Researcher: The target is an archaeal NERD domain-containing protein: MITTLKHDKYLEDLCESIKDDYDGLWKNVTLFSPKTKRKVAEIDVLAVRDNKYYVYEVKCSYRISKARRQLKKIKRLLPNVSELFFFCGEGNLIEKVV

The starting nanobody, numbered sequentially rather than by an antibody scheme, is: QLQLVESGGGLVQAGGSMRLSCAASGSVDLKDAGWHRQAPGKQRELVAAILDGMLILDDSVKGRFTISRDNTKNTVYLQMNSLKVEDTAVYYCARRLPRSPRGGSYWGQGTQVTVSS

Here is the predicted structure of the unmutated complex.
């Protein structure tokens, strides 16, 4: 519960800081398999600009290895994503993930 | 020329169901397509989409709305169940989900959905 409140705060902080860079920005996006209809992943922020997709993973602390694993899963599910980013809320920093 | 035609909107009582259709003409590809909605005084928001074969649903409609595609008819559907007054909006079909909301050539004209209490 406390971790969820911090995560939600940092999610909002991120969205406010990047919203003017994008044409569209969606929070807490859930991906579902069309075949099984089951949830397969969650995306903290899905952003769009000029026909390209961008995905951000939000963590409270600098857990970049965990964020990378989650982002790589998203890339496998959505191969047309252009860039993957990690946001560390406590550090207030955005890093591109390769 | 690209044309997307939304249909199926109208007036429905809260708790009811409605199905929206988005048909594309010509050689238009709806592989990546979605439904957005815009309530009065609010920004257009993503409701549901098909992106790279995966389904996306906004948190506010999870469990209530379903998006599907009929490849043989080049048509995308939004099945809306358990409708609430706050679902009242103009619903727009958009091709290639990451298109700018300001790009009129990739949006349909919209269909009004009104949910009465």

Modeller: All the structures and effects discussed here are predictions from a model, and none has been checked by experiment.

Researcher: The first mutant pairs Arg96Lys with Arg99Lys in the binder's CDR3 loop. What happens?

Modeller: Predicted affinity is about the same. Lys96 rests against target Asn51, which Arg96 only grazes. Position 99 meanwhile gives up its own contact with Asn51 and just brushes target Asp23, Gly24 and Trp26, while binder Met54 picks up target Pro34. Both swaps keep a flexible, positively charged side chain, which may be why so little changes overall. The starting sequence remains the working design.

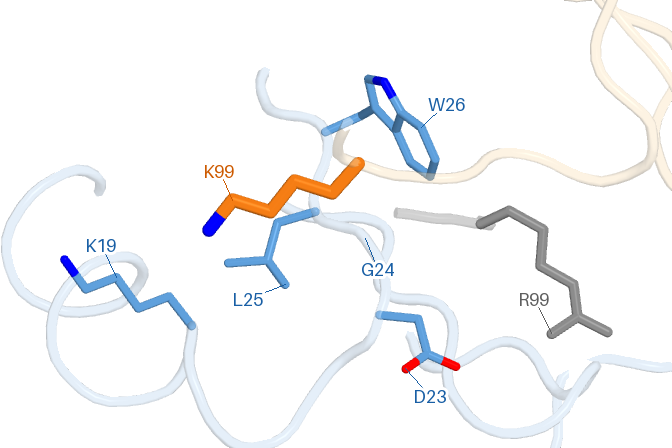
Arg99Lys near target Asp23, Gly24 and Trp26, with the old binder laid onto the new pose, the old side chain gray, the new one orange and target residues blue. The close-ups each come from a single predicted structure, whose polar contacts are dashed; some don't hold up in repeat predictions, and the text doesn't count them.

Researcher: What about Met54Leu, in CDR2?

Modeller: That swap is expected to hurt. Met54 lies against target Val40, Leu77 and Leu78. Leucine keeps the two leucine contacts but trades Val40 for target Leu31, and binder Tyr106 gains a hydrogen bond to target Asn51. Since both side chains are hydrophobic, shape is the likelier problem: this patch may suit methionine's longer, unbranched chain.

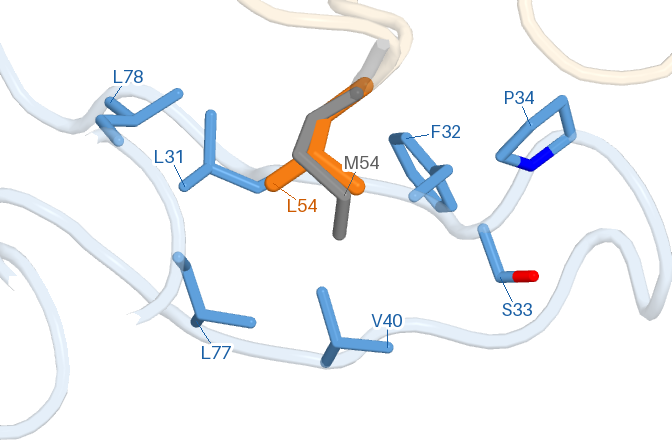
Met54Leu with target Leu31, Val40, Leu77 and Leu78.

Researcher: And Met54Ile together with Gly103Ser in CDR3?

Modeller: This mutant is expected to be a much weaker binder. Ile54 also exchanges target Val40 for Leu31 while keeping Leu77 and Leu78. Binder position 103 has no steady contact as either residue, and binder Leu97 gains one with target Trp26. Suspicion falls on position 54 because it sits in the interface, though this pair alone cannot separate the swaps.

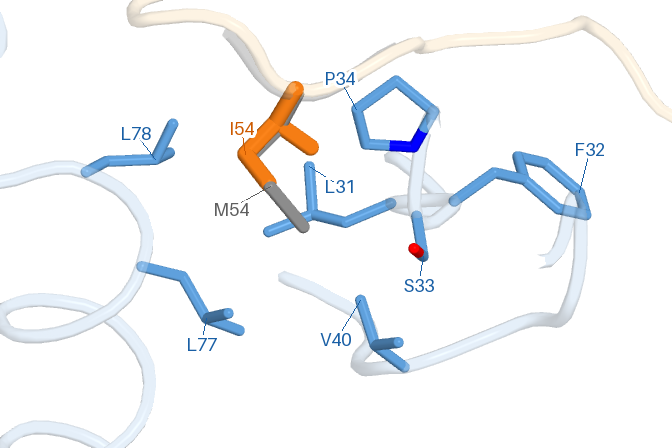
Met54Ile among target Leu31, Val40, Leu77 and Leu78.

Researcher: How does Ile56Leu fare, further along CDR2?

Modeller: It leaves predicted affinity essentially unchanged. Either isomer sits against target Val29 and Leu31, so this hydrophobic spot seems to tolerate different branching. Binder Asp59 adds a hydrogen bond to target Thr30, and binder Leu97 reaches target Leu46, with no net benefit. The working design keeps Ile56.

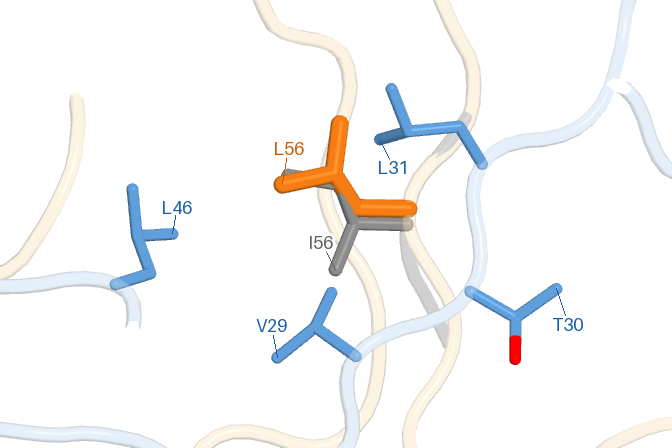
Ile56Leu beside target Val29, Thr30 and Leu31.

Researcher: What does Met54Ile do by itself?

Modeller: Predicted affinity is far lower. Methionine touches target Val40, Leu77 and Leu78, but this mutant cannot be placed reliably on the target, so there are no new contacts to compare. The swap is evidently damaging without Gly103Ser. Isoleucine branches right beside the backbone, which may make it an even poorer fit than leucine.

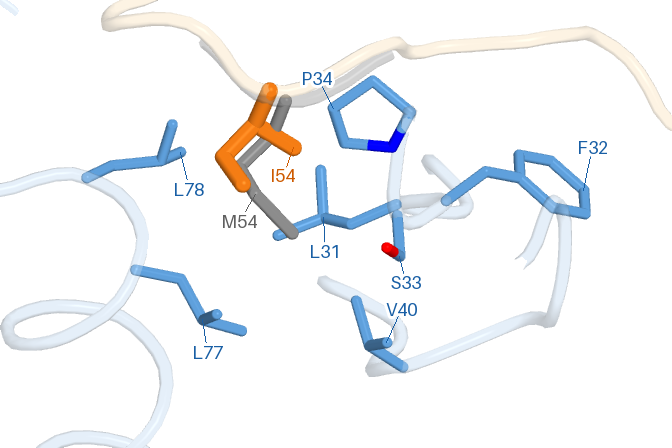
Met54Ile with target Pro34, Val40, Leu77 and Leu78.

Researcher: What comes of Leu57Val in CDR2?

Modeller: A weaker binder is expected. Both residues touch target Phe32, and binder Tyr106 gains a hydrogen bond to target Asn51. Valine is one carbon smaller and may cover the aromatic ring less fully, although the contacts themselves do not show why it loses.

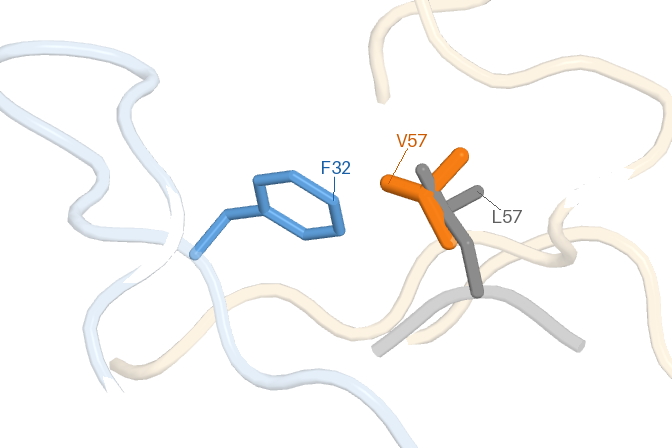
Leu57Val next to target Phe32.

Researcher: And Leu55Thr, in the same loop?

Modeller: It is expected to hurt badly. Leu55 makes a backbone-to-backbone hydrogen bond with target Phe32 and nestles against both Phe32 and Pro34. Threonine keeps the bond and the Phe32 contact but loses Pro34, and binder Leu51 comes away from target Leu78. A smaller, polar side chain probably makes a poor partner for these two nonpolar rings, even with the backbone pairing intact.

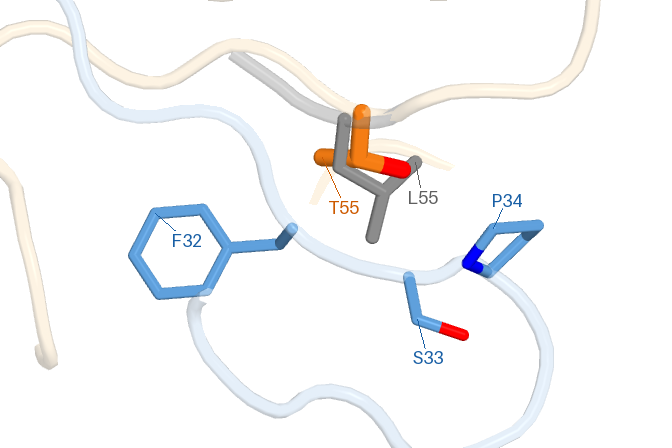
Leu55Thr alongside target Phe32, Ser33 and Pro34.

Researcher: Suppose CDR2 takes both Leu51Ile and Met54Glu.

Modeller: Then predicted affinity is much lower. In the working design, Leu51 meets target Tyr53 and Leu78, and Met54 meets target Val40, Leu77 and Leu78. No trustworthy arrangement emerges for the mutant. Burying a charged glutamate among hydrophobic residues is a plausible cause, but Leu51Ile may contribute too.

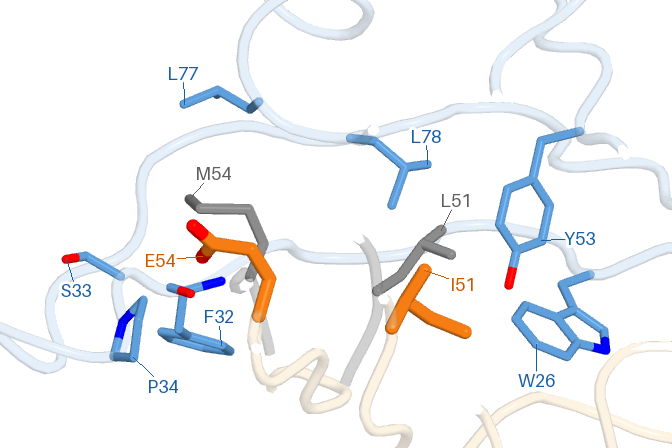
Leu51Ile and Met54Glu with target Tyr53, Leu77 and Leu78.

Researcher: What is the prediction for Gly53Leu, also in CDR2?

Modeller: It is expected to be a far weaker binder. Binder Gly53 only skims target Pro34, and the leucine mutant's placement is too uncertain to interpret. Glycine allows backbone angles that other residues disfavor, so it may let the loop turn and present its neighbors to the target. There may also simply be no room for a side chain.

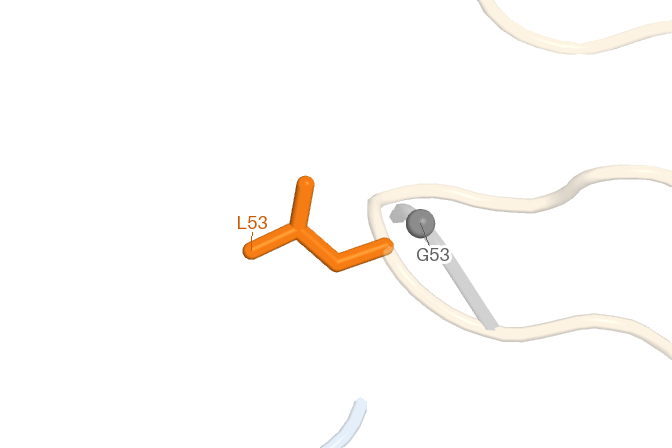
Gly53Leu, with no target residue near enough to be drawn.

Researcher: How about Asp52Gln in CDR2 with Leu97Asp in CDR3?

Modeller: Together they are expected to hurt severely. Asp52 lies against target Leu78, Pro79 and Asn80, hydrogen bonding to both the backbone and side chain of Asn80. Leu97 lightly touches target Leu46, Val48 and Tyr53. The mutant yields no dependable complex. The longer glutamine might disrupt those bonds, and Asp97 would bring charge near a nonpolar surface, but neither swap can be singled out.

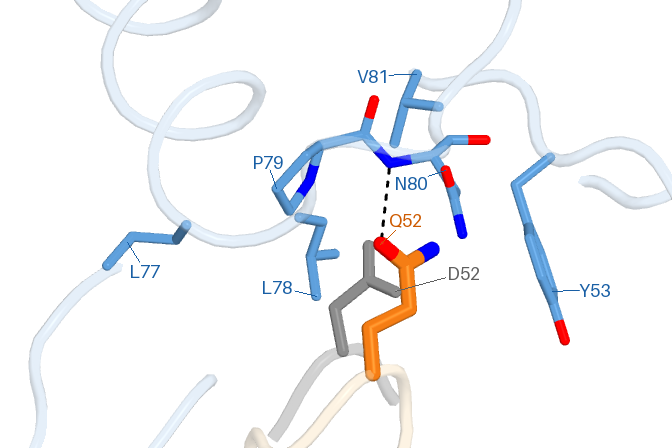
Asp52Gln with target Leu78, Pro79 and Asn80.

Researcher: What does Leu55Ile do?

Modeller: Predicted affinity is lower. The backbone hydrogen bond to target Phe32 survives, as does the packing with Phe32 and Pro34, so the contacts offer no explanation. Isoleucine and threonine both branch next to the backbone, which may be awkward here. Staying hydrophobic could be why isoleucine costs less.

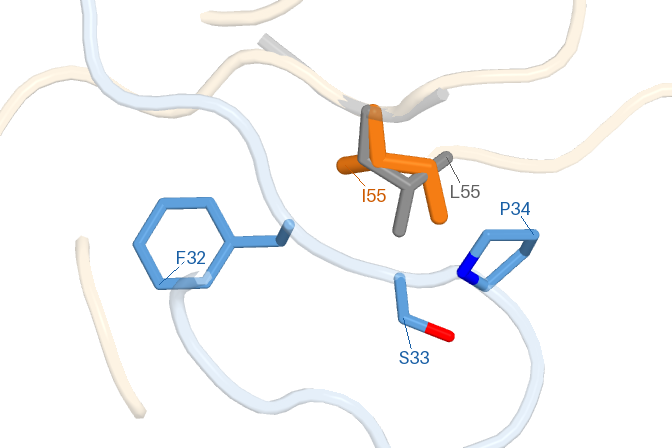
Leu55Ile beside target Phe32, Ser33 and Pro34.

Researcher: And Leu51Met?

Modeller: It is expected neither to help nor to hurt. Methionine preserves leucine's contacts with target Tyr53 and Leu78 and extends to target Leu46. The site appears to accept either hydrophobic chain, and the added contact brings no clear advantage. Leu51 stays.

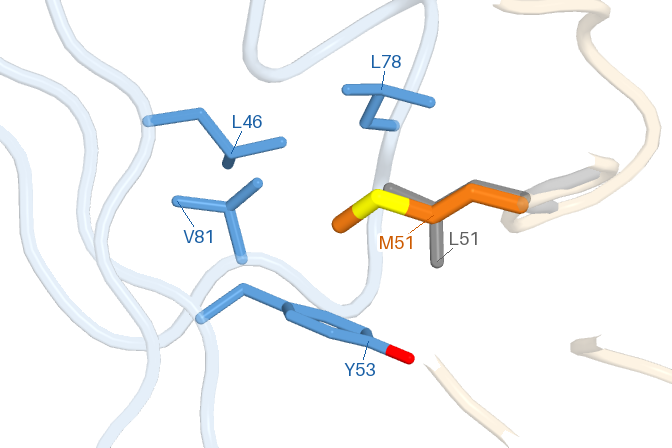
Leu51Met among target Leu46, Tyr53 and Leu78.

Researcher: What happens with Leu57Ile?

Modeller: This mutant is expected to be a stronger binder, and it becomes the working design. Position 57 still leans on target Phe32, while binder Met54 gains target Pro34. Valine shares isoleucine's branching and leucine shares its size, so it may take both features to sit well against the ring.

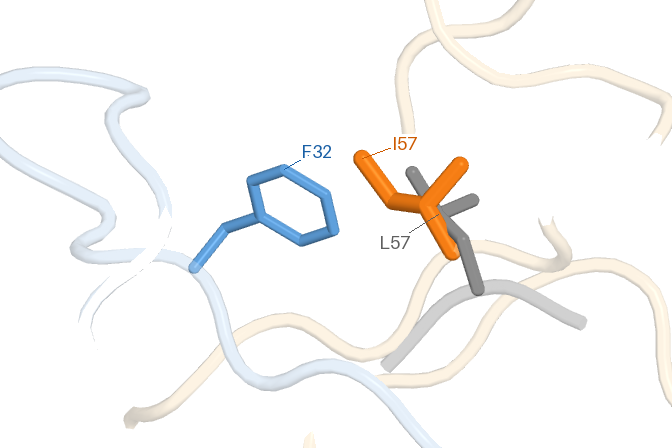
Leu57Ile next to target Phe32.

Researcher: With Ile57 in place, how does Met54Leu fare?

Modeller: Predicted affinity is much lower. Met54 now spans target Pro34, Leu77 and Leu78, whereas leucine drops Pro34 and touches target Leu31. It seems to lack the reach to bridge the proline and the leucine pair.

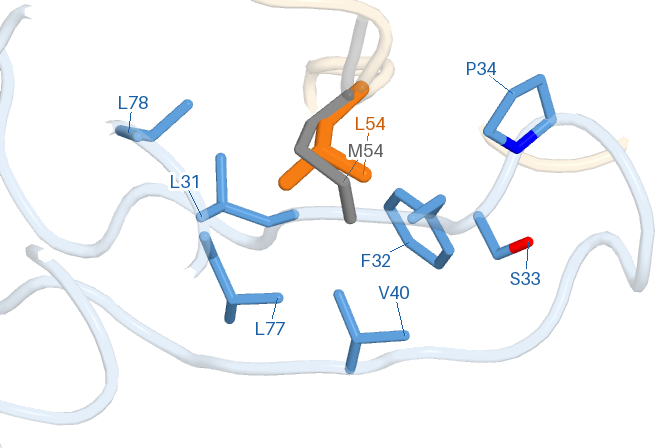
Met54Leu with target Leu31, Pro34, Leu77 and Leu78.

Researcher: What about Arg96Gly in CDR3?

Modeller: It is expected to help, and joins Ile57 in the working design. Arg96 makes only glancing contact with target Asn51 and Tyr53. Glycine retains a faint touch on Tyr53, and binder Arg99 gains contact with target Gly24. Removing a long, charged side chain that does little at the interface may let the loop settle differently, which the earlier lysine presumably would not allow.

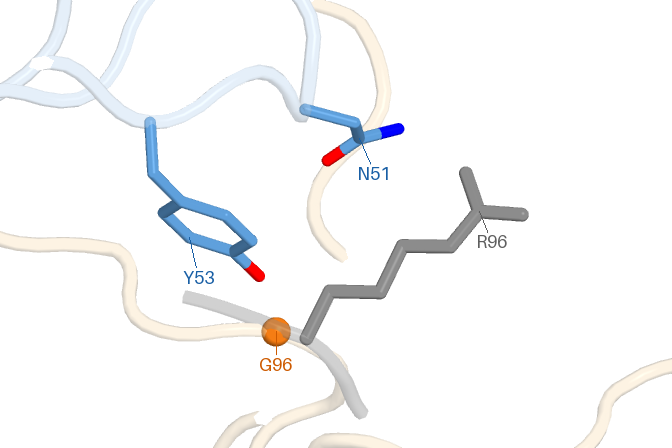
Arg96Gly near target Asn51 and Tyr53.

Researcher: And Met54Leu on this background?

Modeller: The result is expected to be a weaker binder. Leucine again holds target Leu77 and Leu78 but exchanges Pro34 for Leu31. The altered CDR3 does not appear to remove the preference for methionine, which stays.

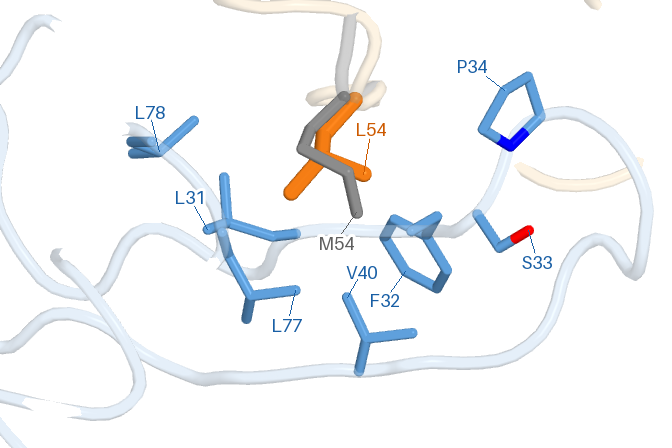
Met54Leu amid target Leu31, Pro34, Leu77 and Leu78.

Researcher: What do Arg99Gln and Arg102Ser do together in CDR3?

Modeller: Predicted affinity is higher, so both enter the working design. Gln99 keeps arginine's contacts with target Gly24 and Trp26 and adds a hydrogen bond to the backbone of target Leu25, a natural partner for an amide. Binder position 102 makes no lasting contact before or after. The new bond is a plausible reason, but the pair also removes two positive charges, and the credit cannot be assigned to either swap.

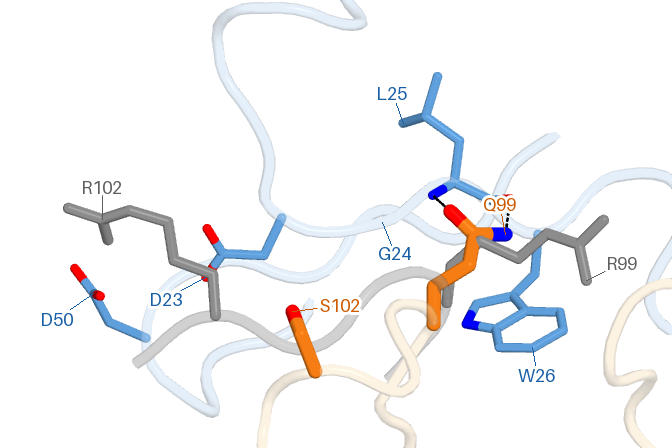
Arg99Gln and Arg102Ser with target Gly24, Leu25 and Trp26.

Researcher: How does Met54Ile combined with Gln99Pro compare?

Modeller: That pair is expected to hurt greatly. Ile54 trades target Pro34 for Leu31. Pro99 moves from target Gly24 and Trp26 to Asp23 and Val48, and the bond to Leu25 disappears, as proline's side chain cannot hydrogen bond. The backbone of binder Leu97 gains a bond to target Tyr53, without rescuing the mutant. Proline's share of the damage is unclear, given how isoleucine fares alone.

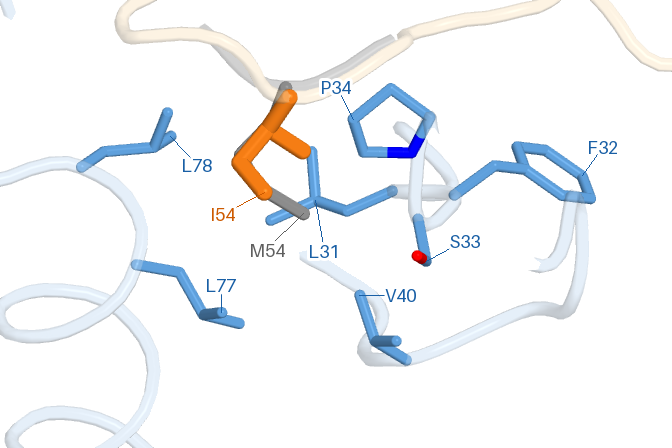
Met54Ile near target Leu31, Pro34, Leu77 and Leu78.

Researcher: And Met54Ile with Gln99 left in place?

Modeller: Predicted affinity is far lower than for the working design. Isoleucine makes the same exchange of target Pro34 for Leu31, and binder Leu97 loses its backbone hydrogen bond to target Trp26. A poor fit in CDR2 may therefore unsettle CDR3 as well. Met54 is retained.

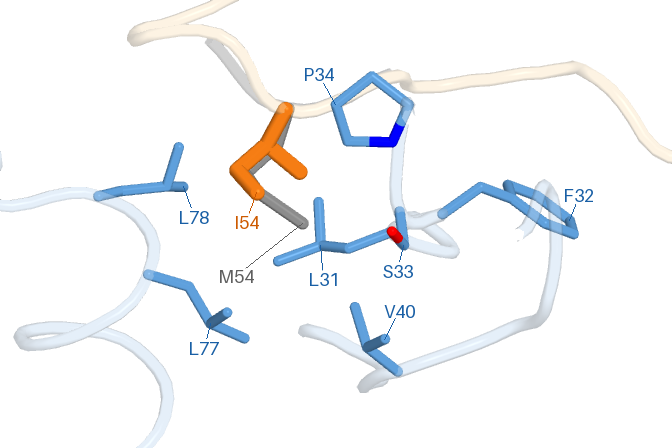
Met54Ile beside target Leu31, Pro34, Leu77 and Leu78.

Researcher: Which design comes out best overall?

Modeller: The one carrying Leu57Ile, Arg96Gly, Arg99Gln and Arg102Ser. It is expected to be a much stronger binder than the start, and its interface is predicted with confidence. Its sequence is: QLQLVESGGGLVQAGGSMRLSCAASGSVDLKDAGWHRQAPGKQRELVAAILDGMLIIDDSVKGRFTISRDNTKNTVYLQMNSLKVEDTAVYYCARGLPQSPSGGSYWGQGTQVTVSS

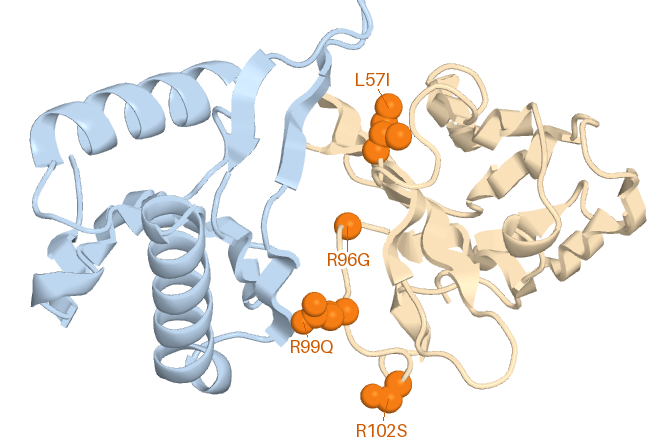
The whole final complex, with the target pale blue, the binder pale orange and side chains that differ from the start as orange spheres.

Researcher: So what does this target want from a binder?

Modeller: The predictions favor a closely fitted, largely hydrophobic CDR2. Flexible, unbranched Met54 bridges target Pro34, Leu77 and Leu78. Leu55 pairs its backbone with target Phe32 and covers Pro34, while isoleucine is the best residue tried at 57, also against Phe32. Asp52 supplies hydrogen bonds to target Asn80, with glycine favored at binder position 53. There is more freedom at 51, where leucine or methionine meets target Tyr53 and Leu78, and at 56, where isoleucine or leucine meets target Val29 and Leu31.

In CDR3, they favor fewer arginines: glycine at 96, and Ser102 together with Gln99, which bonds to the backbone of target Leu25. Binder Leu97 and Gln99 join framework His36 and Leu46 around target Trp26, and binder Tyr106 bonds to target Asn51.

They argue against leucine or isoleucine at binder position 54, threonine or isoleucine at 55, bulk at 53 and the smaller valine at 57. Acidic residues at 54 or 97 and proline at 99 also look unfavorable, though that evidence comes only from paired swaps.